How can a small antibody domain grip a surface where positively charged arginines sit among nonpolar side chains? Charged groups need water or polar partners, while their greasy neighbours are better buried. That is the problem posed by this largely helical site on the bacterial ATP synthase subunit delta.

The target sequence is: MRDIRVATRYAGALLESAHELGVVDAVAESYAAVLAIVKDRRDLGIFIESPQVATQEKKDLLRNVFGEQVEPVLLHFFYLLLDKNRIENTGDIGEVFARLVEAERGVIRAQVVTAIDLPADLEEQLGARLNEITGKTVIMEKCVDHAVIGGVKVTLGDKVLDGTVRTNLDLLRKTLEKVPVR

The starting binder, a nanobody of 125 residues, is: EVQLVESGGGVVQPGGSLRLSCAASGFTLSSSYMYWYRQAAGIERELIAYILTKLYIDYVDSVKGRFTISRDNSENTMYLQMNSLRAEDTGLYYCARSPMDDDDDDDNFDAGLHWGQGTLVTVSS

Predicted structure:
């Protein structure tokens, strides 16, 4: 079960430590790499989360698998999670951490659902337009759903800050609805 | 010292709108993680929305698209705009605060939220 408060506290602490050491980007890259490896190697996740395995054995595994490839502060952060019985929250913590870093960089996520795959030139134009109306860097999370009414649906991630942004999104939606389908 | 005061609750018809306010004193909103919870009768408080930074705002699925957090740093006040209200939105609404800059450790944690007193929202036909 997701516990956003726990994830936020640990991700915030990691971010603060990474800032103090000047390694925020490196930690973000390291964390993403660890999560990708654990996703591919489910045996690692099972081992690390097993109550039958002593904490020191888990730390030794983390050091052996990741020790030369990730930032030292991240490795020691995982040791802290083990010591606090929070290792099962590693995925949620990583998600919050990545989003906190994105927010510092002025990055916004937009959900873009279309009835068909967007041609590359329309995708580029949509991205440029979203950057223009938000004044931020927008990451488009694209999905094709043939049930979408009007051919396109754009949701500006988790961010709706003022009426000017909403008005510009409505104008963009109307513009995209005029794009021929196939 | 830290105080959170909610206001703006009231009685509204289904489909209506309300705007809740959370006036903060004793700390700066921008230095804290801020949350909205609600509590219906007979149910534990549930998290419904939160703002971690001005660009990191999220909502639970049941209110996403209908509710919007905002804040005014000059007034040190957080808002919750609630549109398209439904009967199941009835309850006490609380704002809550967790400091970003917690240099102690995990000792403060399950009790680490500061709570307001709540404001009642009733959605009734």
């Amino acid at each position: 079960m997701r516990d956003i408060r726990v994830a936020t506290r640990y991700a915030g602490a990691l971010l603060e430590s990474a800032h103090e050491l000047g390694v925020v980007d490196a930690v973000a890259e390291s964390y993403a790499a660890v999560l990708a490896i654990v996703k591919d190697r489910r045996d690692l996740g099972i081992f690390i989360e097993s109550p039958q395995v002593a904490t020191q054995e888990k730390k030794d595994l983390l050091r052996n698998v990741f020790g030369e490839q990730v930032e030292p502060v991240l490795l020691h952060f995982f040791y802290l999670l083990l010591d606090k019985n929070r290792i099962e929250n590693t995925g949620d913590i990583g998600e919050v951490f990545a989003r906190l870093v994105e927010a510092e960089r002025g990055v916004i996520r937009a959900q873009v659902v279309t009835a068909i795959d967007l041609p590359a030139d329309l995708e580029e134009q949509l991205g440029a337009r979203l950057n223009e109306i938000t004044g931020k860097t927008v990451i488009m999370e694209k999905c094709v759903d043939h049930a979408v009414i009007g051919g396109v649906k754009v949701t500006l991630g988790d961010k709706v800050l003022d009426g000017t942004v909403r008005t510009n999104l409505d104008l963009l939606r109307k513009t995209l609805e005029k794009v021929p389908v196939r | 010292e830290v105080q959170l005061v909610e206001s703006g609750g009231g009685v509204v018809q289904p489909g209506g709108s309300l705007r809740l306010s959370c006036a903060a004193s004793g700390f700066t909103l921008s230095s804290s993680y801020m949350y909205w919870y609600r509590q219906a009768a007979g149910i534990e408080r549930e998290l419904i929305a939160y703002i971690l930074t001005k660009l990191y705002i999220d909502y639970v699925d049941s209110v996403k698209g209908r509710f919007t957090i905002s804040r005014d740093n000059s007034e040190n006040t957080m808002y919750l705009q609630m549109n398209s209200l439904r009967a199941e939105d009835t309850g006490l609404y609380y704002c809550a605060r967790s400091p970003m800059d917690d240099d102690d450790d995990d000792d403060n944690f399950d009790a680490g939220l500061h709570w307001g007193q709540g404001t009642l929202v009733t959605v009734s036909s």

All structures and outcomes here are computed predictions, and none comes from an experiment. Residues are numbered sequentially along each chain, not by an antibody scheme. Each candidate makes changes to the baseline, the best binder so far, and is compared with it.

What happens with Lys54→Asp, at a CDR2 position that has no stable contact with the target?

The candidate ranks far higher, and Asp54 joins the baseline. The aspartate finds no steady partner either, and binder Tyr37 loses its hydrogen bond to target Arg5, so contacts do not explain the gain. A more negative binder may simply suit this arginine-rich site.

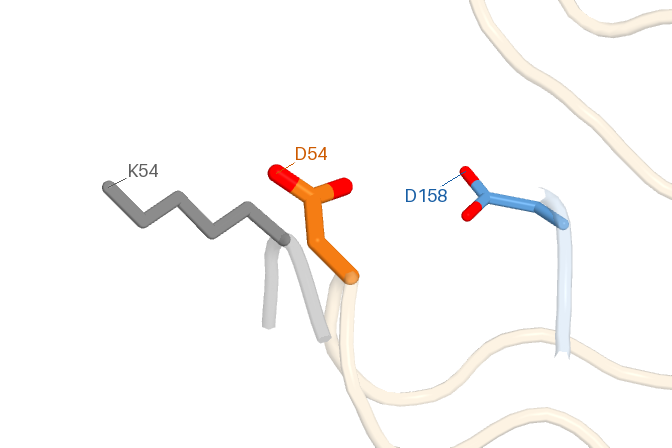
Lys54→Asp is shown with target Asp158, with the old side chain in gray, the new one in orange and the target in blue. Only one of the repeated predictions is pictured each time, with dashes for its possible hydrogen bonds; the description keeps to bonds found in a majority of the models.

How does Tyr56→Phe/Phe109→Asp fare, when CDR2's Tyr56 lies against target Val96, Arg99 and Leu100, and CDR3's Phe109 against target Arg9 and Tyr10?

It scores below the baseline and is dropped. Phe56 keeps the same neighbours, while Asp109 forms a salt bridge and a backbone hydrogen bond with target Arg5. These bonds apparently fail to repay the loss of a hydroxyl, an aromatic ring, or both.

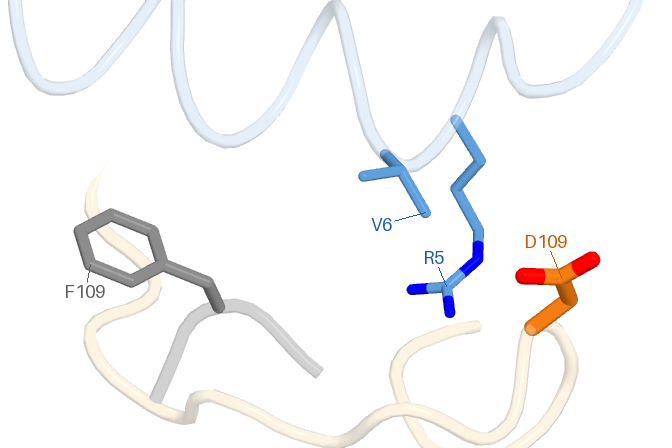
Phe109→Asp is shown with target Arg5 and Val6, the old binder laid onto the new pose.

CDR2's Thr53 grazes target Leu100 and Ala103, and CDR3's Asp110 grazes target Arg5. What comes of Thr53→Ser/Asp110→Ser?

The pair underperforms badly in silico. Ser53 only brushes target Ala103, and Ser110 hydrogen-bonds to target Arg5. Losing a methyl group beside nonpolar residues, or a negative charge beside arginine, may outweigh that bond.

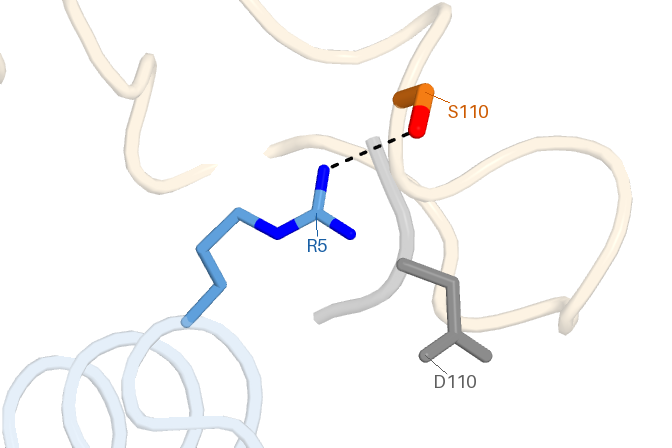
Asp110→Ser is shown with target Arg5, the old binder laid onto the new pose.

What does Gly112→Trp do in CDR3, where the glycine only just reaches target Arg9?

It ranks lower, so glycine stays. The indole rests on target Val6 and Arg9, and binder Tyr35 and Tyr37 gain hydrogen bonds, but the pose shifts. Accommodating so large a ring may cost more than the added contacts return.

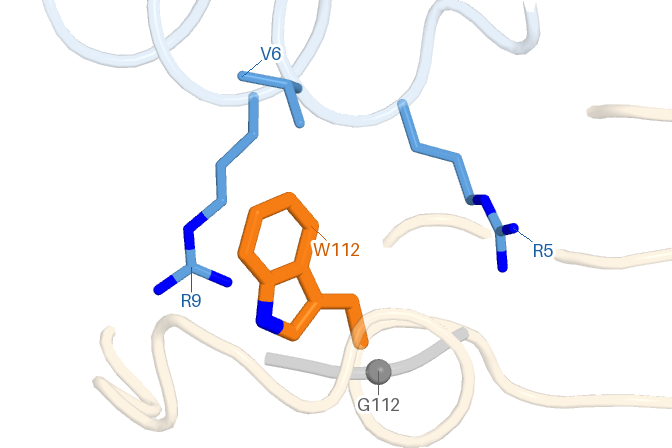
Gly112→Trp is shown with target Arg5, Val6 and Arg9, the old binder laid onto the new pose.

What about Tyr56→Asp/Phe109→Glu, which replaces one ring on target Val96, Arg99 and Leu100 and another on target Arg9 and Tyr10?

This candidate is far inferior by the score, and it cannot be placed on the target with confidence. Although arginines are nearby, acids probably cannot replace the broad packing surfaces of the rings.

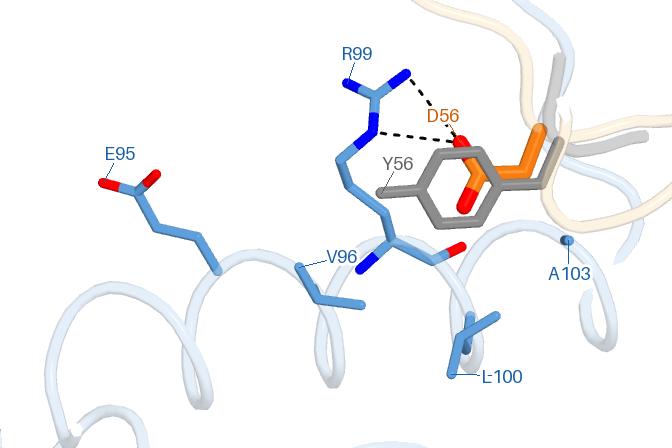
Tyr56→Asp is shown with target Val96, Arg99, Leu100 and their neighbours.

And Tyr56→Phe alone, which takes just the hydroxyl from the ring against target Val96, Arg99 and Leu100?

It scores below the baseline. Phenylalanine meets the same residues, so the contacts give no explanation. The polar tip of tyrosine may better suit a patch edged by charge and water.

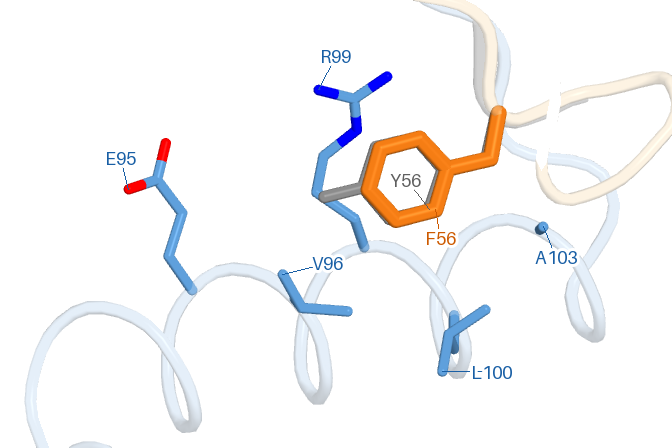
Tyr56→Phe is shown with target Glu95, Val96, Arg99, Leu100 and Ala103.

CDR1's Tyr35 lightly touches target Ile4, Arg5 and Thr8, and binder Asp110 skims that same arginine. Where does Tyr35→Phe/Asp110→Arg land?

It ranks lower. Phe35 settles against target Ile4 and Thr8, but Arg110 brings a positive charge close to target Arg5. Repulsion is a plausible cause, though the missing hydroxyl could also matter.

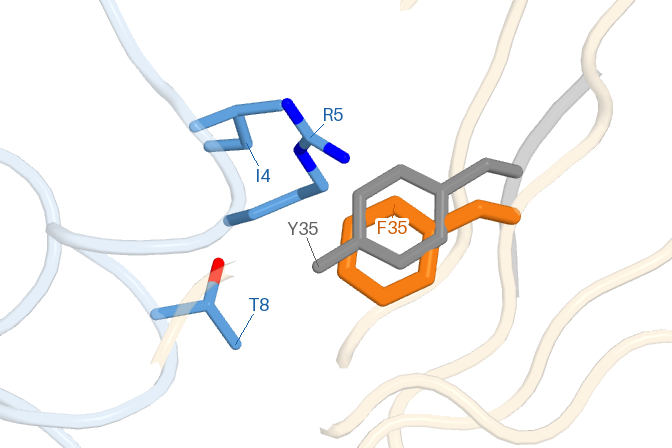
Tyr35→Phe is shown with target Ile4, Arg5 and Thr8.

What follows from Leu52→Gly/Asp54→Phe in CDR2, where the leucine leans on target Thr8 and the aspartate has no lasting partner?

The candidate scores far below the baseline and has no reliable pose. Glycine removes a packing side chain and may loosen the loop, while phenylalanine replaces the favored aspartate. Either could be responsible.

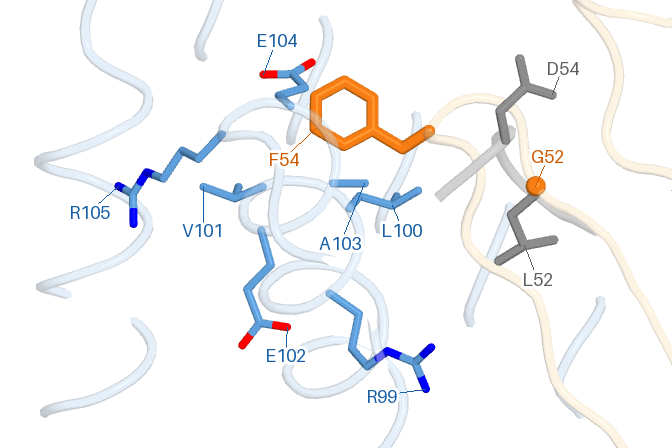
Leu52→Gly/Asp54→Phe is shown with target Arg99 through Arg105, the candidate laid onto the earlier pose.

How does Tyr59→Trp/Asp101→Arg compare, given that CDR2's Tyr59 brushes target Gln111 and CDR3's Asp101 makes no steady contact?

It outperforms the baseline in silico, and both changes are carried forward. Trp59 grazes target Thr155 and Gly157, while Arg101 forms a salt bridge with target Glu16. That bridge could explain the gain, since even a basic surface has acidic spots, but neither change is tested alone.

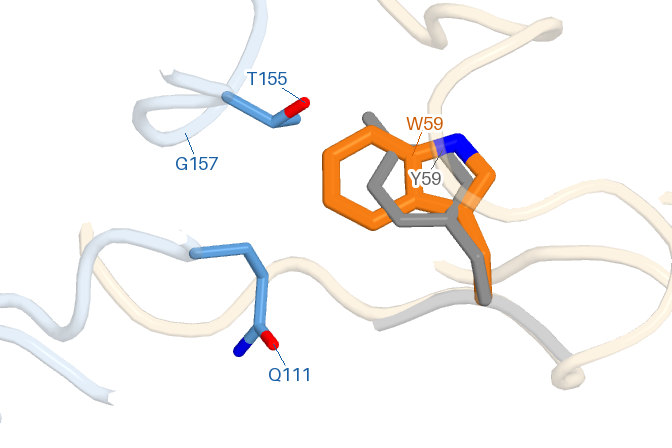
Tyr59→Trp is shown with target Gln111, Thr155 and Gly157.

What is the effect of Tyr56→Phe/Arg101→Met, which alters the ring on target Val96, Arg99 and Leu100 and replaces the partner of target Glu16?

By the score it is far inferior. Phe56 packs as tyrosine does, but Met101 lies on target Arg9, the Glu16 bridge is gone, and binder Asp102 loses its bridge to Arg9. Tyr56→Phe is unfavorable alone on the earlier baseline, and the lost charge pairs probably add to the cost.

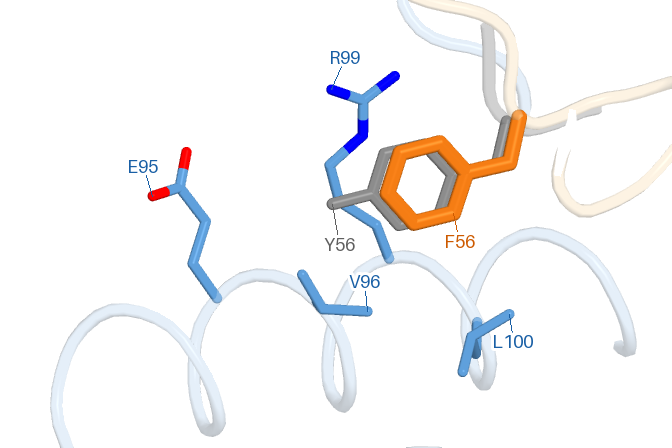
Tyr56→Phe is shown with target Glu95, Val96, Arg99 and Leu100.

How does Gly112→Trp behave on the present baseline, where the glycine has no stable target contact?

It ranks far lower. Trp112 meets target Arg9, and binder Asp102 loses its salt bridge to that residue. Binder Tyr35 and Leu55 also lose their packing on target Ile4 and Lys136, respectively. Despite some gains elsewhere, the ring seems to unsettle the interface.

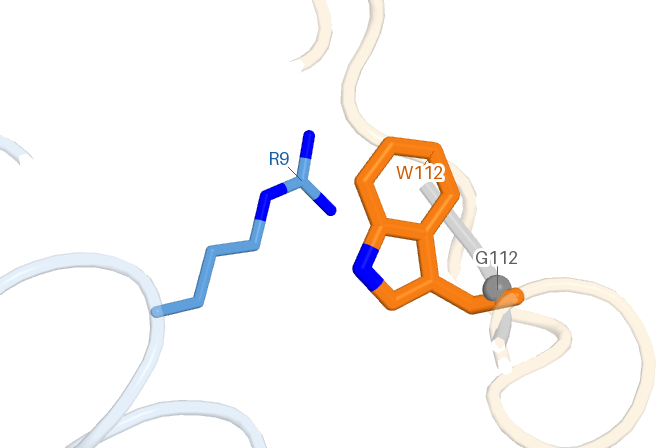
Gly112→Trp is shown with target Arg9.

Binder Tyr35 rests on target Ile4 in the baseline. What does Tyr35→Lys bring?

The candidate underperforms by a wide margin in silico, with no trustworthy pose. A flexible, positive side chain is probably a poor substitute for a ring beside the target's nonpolar Ile4 and positive Arg5.

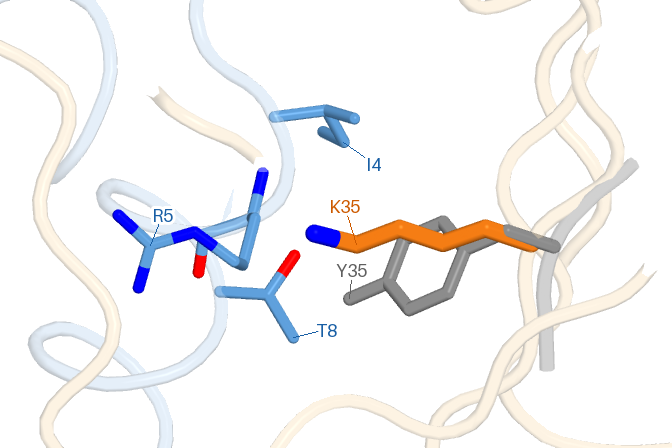
Tyr35→Lys is shown with target Ile4, Arg5 and Thr8, the candidate laid onto the earlier pose.

What about Ser98→Leu/Gly112→Trp in CDR3, where the serine skims target Arg9 and the glycine has no steady partner?

This pair scores above the baseline, and both changes are kept. Leu98 packs against target Thr8 and Arg9, Trp112 spreads over target Arg5, Val6 and Arg9, and binder Tyr35 gains a hydrogen bond to Thr8. Because Trp112 alone ranks far lower on the same baseline, Leu98 makes the difference, perhaps by helping to seat the ring. Leucine without the tryptophan is untested.

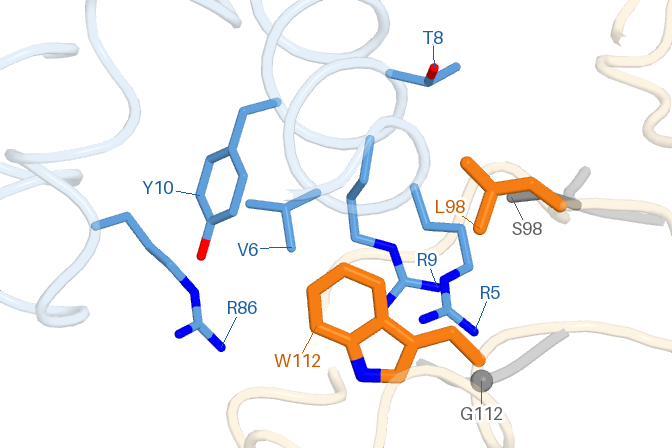
Ser98→Leu/Gly112→Trp is shown with target Arg5, Val6, Thr8, Arg9, Tyr10 and Arg86.

CDR2's Leu55 sits among target Ala103, Gly106, Ile108 and Lys136, and binder Trp59 now lies on target Gln111. How does Leu55→Val/Trp59→Gln do?

It ranks far lower, and its placement on the target is uncertain. Both side chains shrink, so valine may fall short of the nonpolar patch, or glutamine may miss the packing that tryptophan supplies.

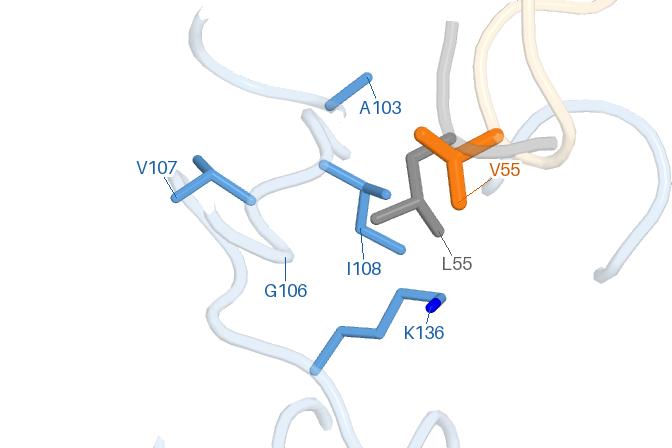
Leu55→Val is shown with target Ala103, Gly106, Val107, Ile108 and Lys136.

What results from Leu55→Phe/Trp112→Glu, with the leucine in that same patch and the tryptophan across target Arg5, Val6 and Arg9?

The candidate scores far below the baseline. Phe55 keeps target Ala103, Ile108 and Lys136 but loses Gly106. Glu112 finds no stable contact despite the nearby arginines, and binder Tyr37 loses its hydrogen bond to target Arg5. Lost indole packing is a likely cost, though a poorer fit at position 55 may contribute.

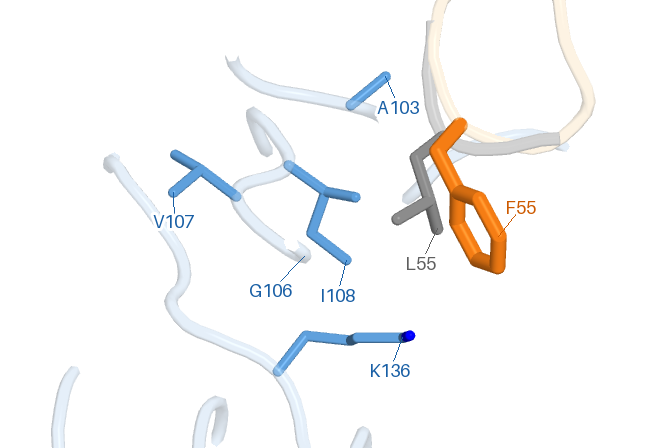
Leu55→Phe is shown with target Ala103, Gly106, Val107, Ile108 and Lys136.

Which design ranks highest overall?

It carries Lys54→Asp/Tyr59→Trp/Ser98→Leu/Asp101→Arg/Gly112→Trp, ranks far higher than the start, and has a confidently predicted interface.

Its sequence is: EVQLVESGGGVVQPGGSLRLSCAASGFTLSSSYMYWYRQAAGIERELIAYILTDLYIDWVDSVKGRFTISRDNSENTMYLQMNSLRAEDTGLYYCARLPMRDDDDDDNFDAWLHWGQGTLVTVSS

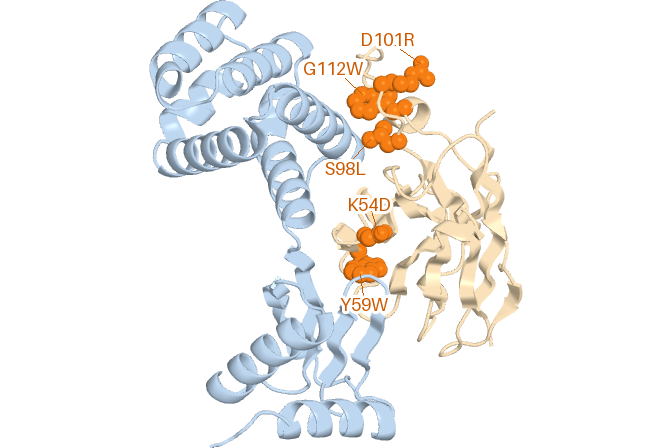
The whole final complex is shown with the target in pale blue, the binder in pale orange and the side chains that differ from the start as orange spheres.

What, then, does this target want from a binder?

The predictions favor aromatic and aliphatic side chains along the target helix from Ile4 to Gly12. Binder Tyr33, Tyr35, Leu47, Tyr50, Leu52, Phe109 and Leu113 cover it, together with Leu98 and Trp112, the tryptophan being favored only alongside that leucine. In CDR2, they favor tyrosine at 56 against target Val96, Arg99 and Leu100, and leucine at 55 against target Ala103 and Ile108.

Modelled salt bridges complement this packing: binder Asp58, Asp105, Asp107 and Asp110 pair with target Arg99, Lys84, Arg86 and Arg5, respectively. Aspartate is preferred to lysine at binder position 54. Binder Trp59 and Arg101 are favored as a pair, although the bridge to target Glu16 is not among the final contacts.

The predictions count against removing the hydroxyl of binder Tyr56 or putting lysine at 35. They also disfavor candidates that trade interface rings for acids, trim CDR2 side chains or put arginine at 110, though those changes are tested only in combination. Extra contacts alone are no guarantee of stronger predicted binding.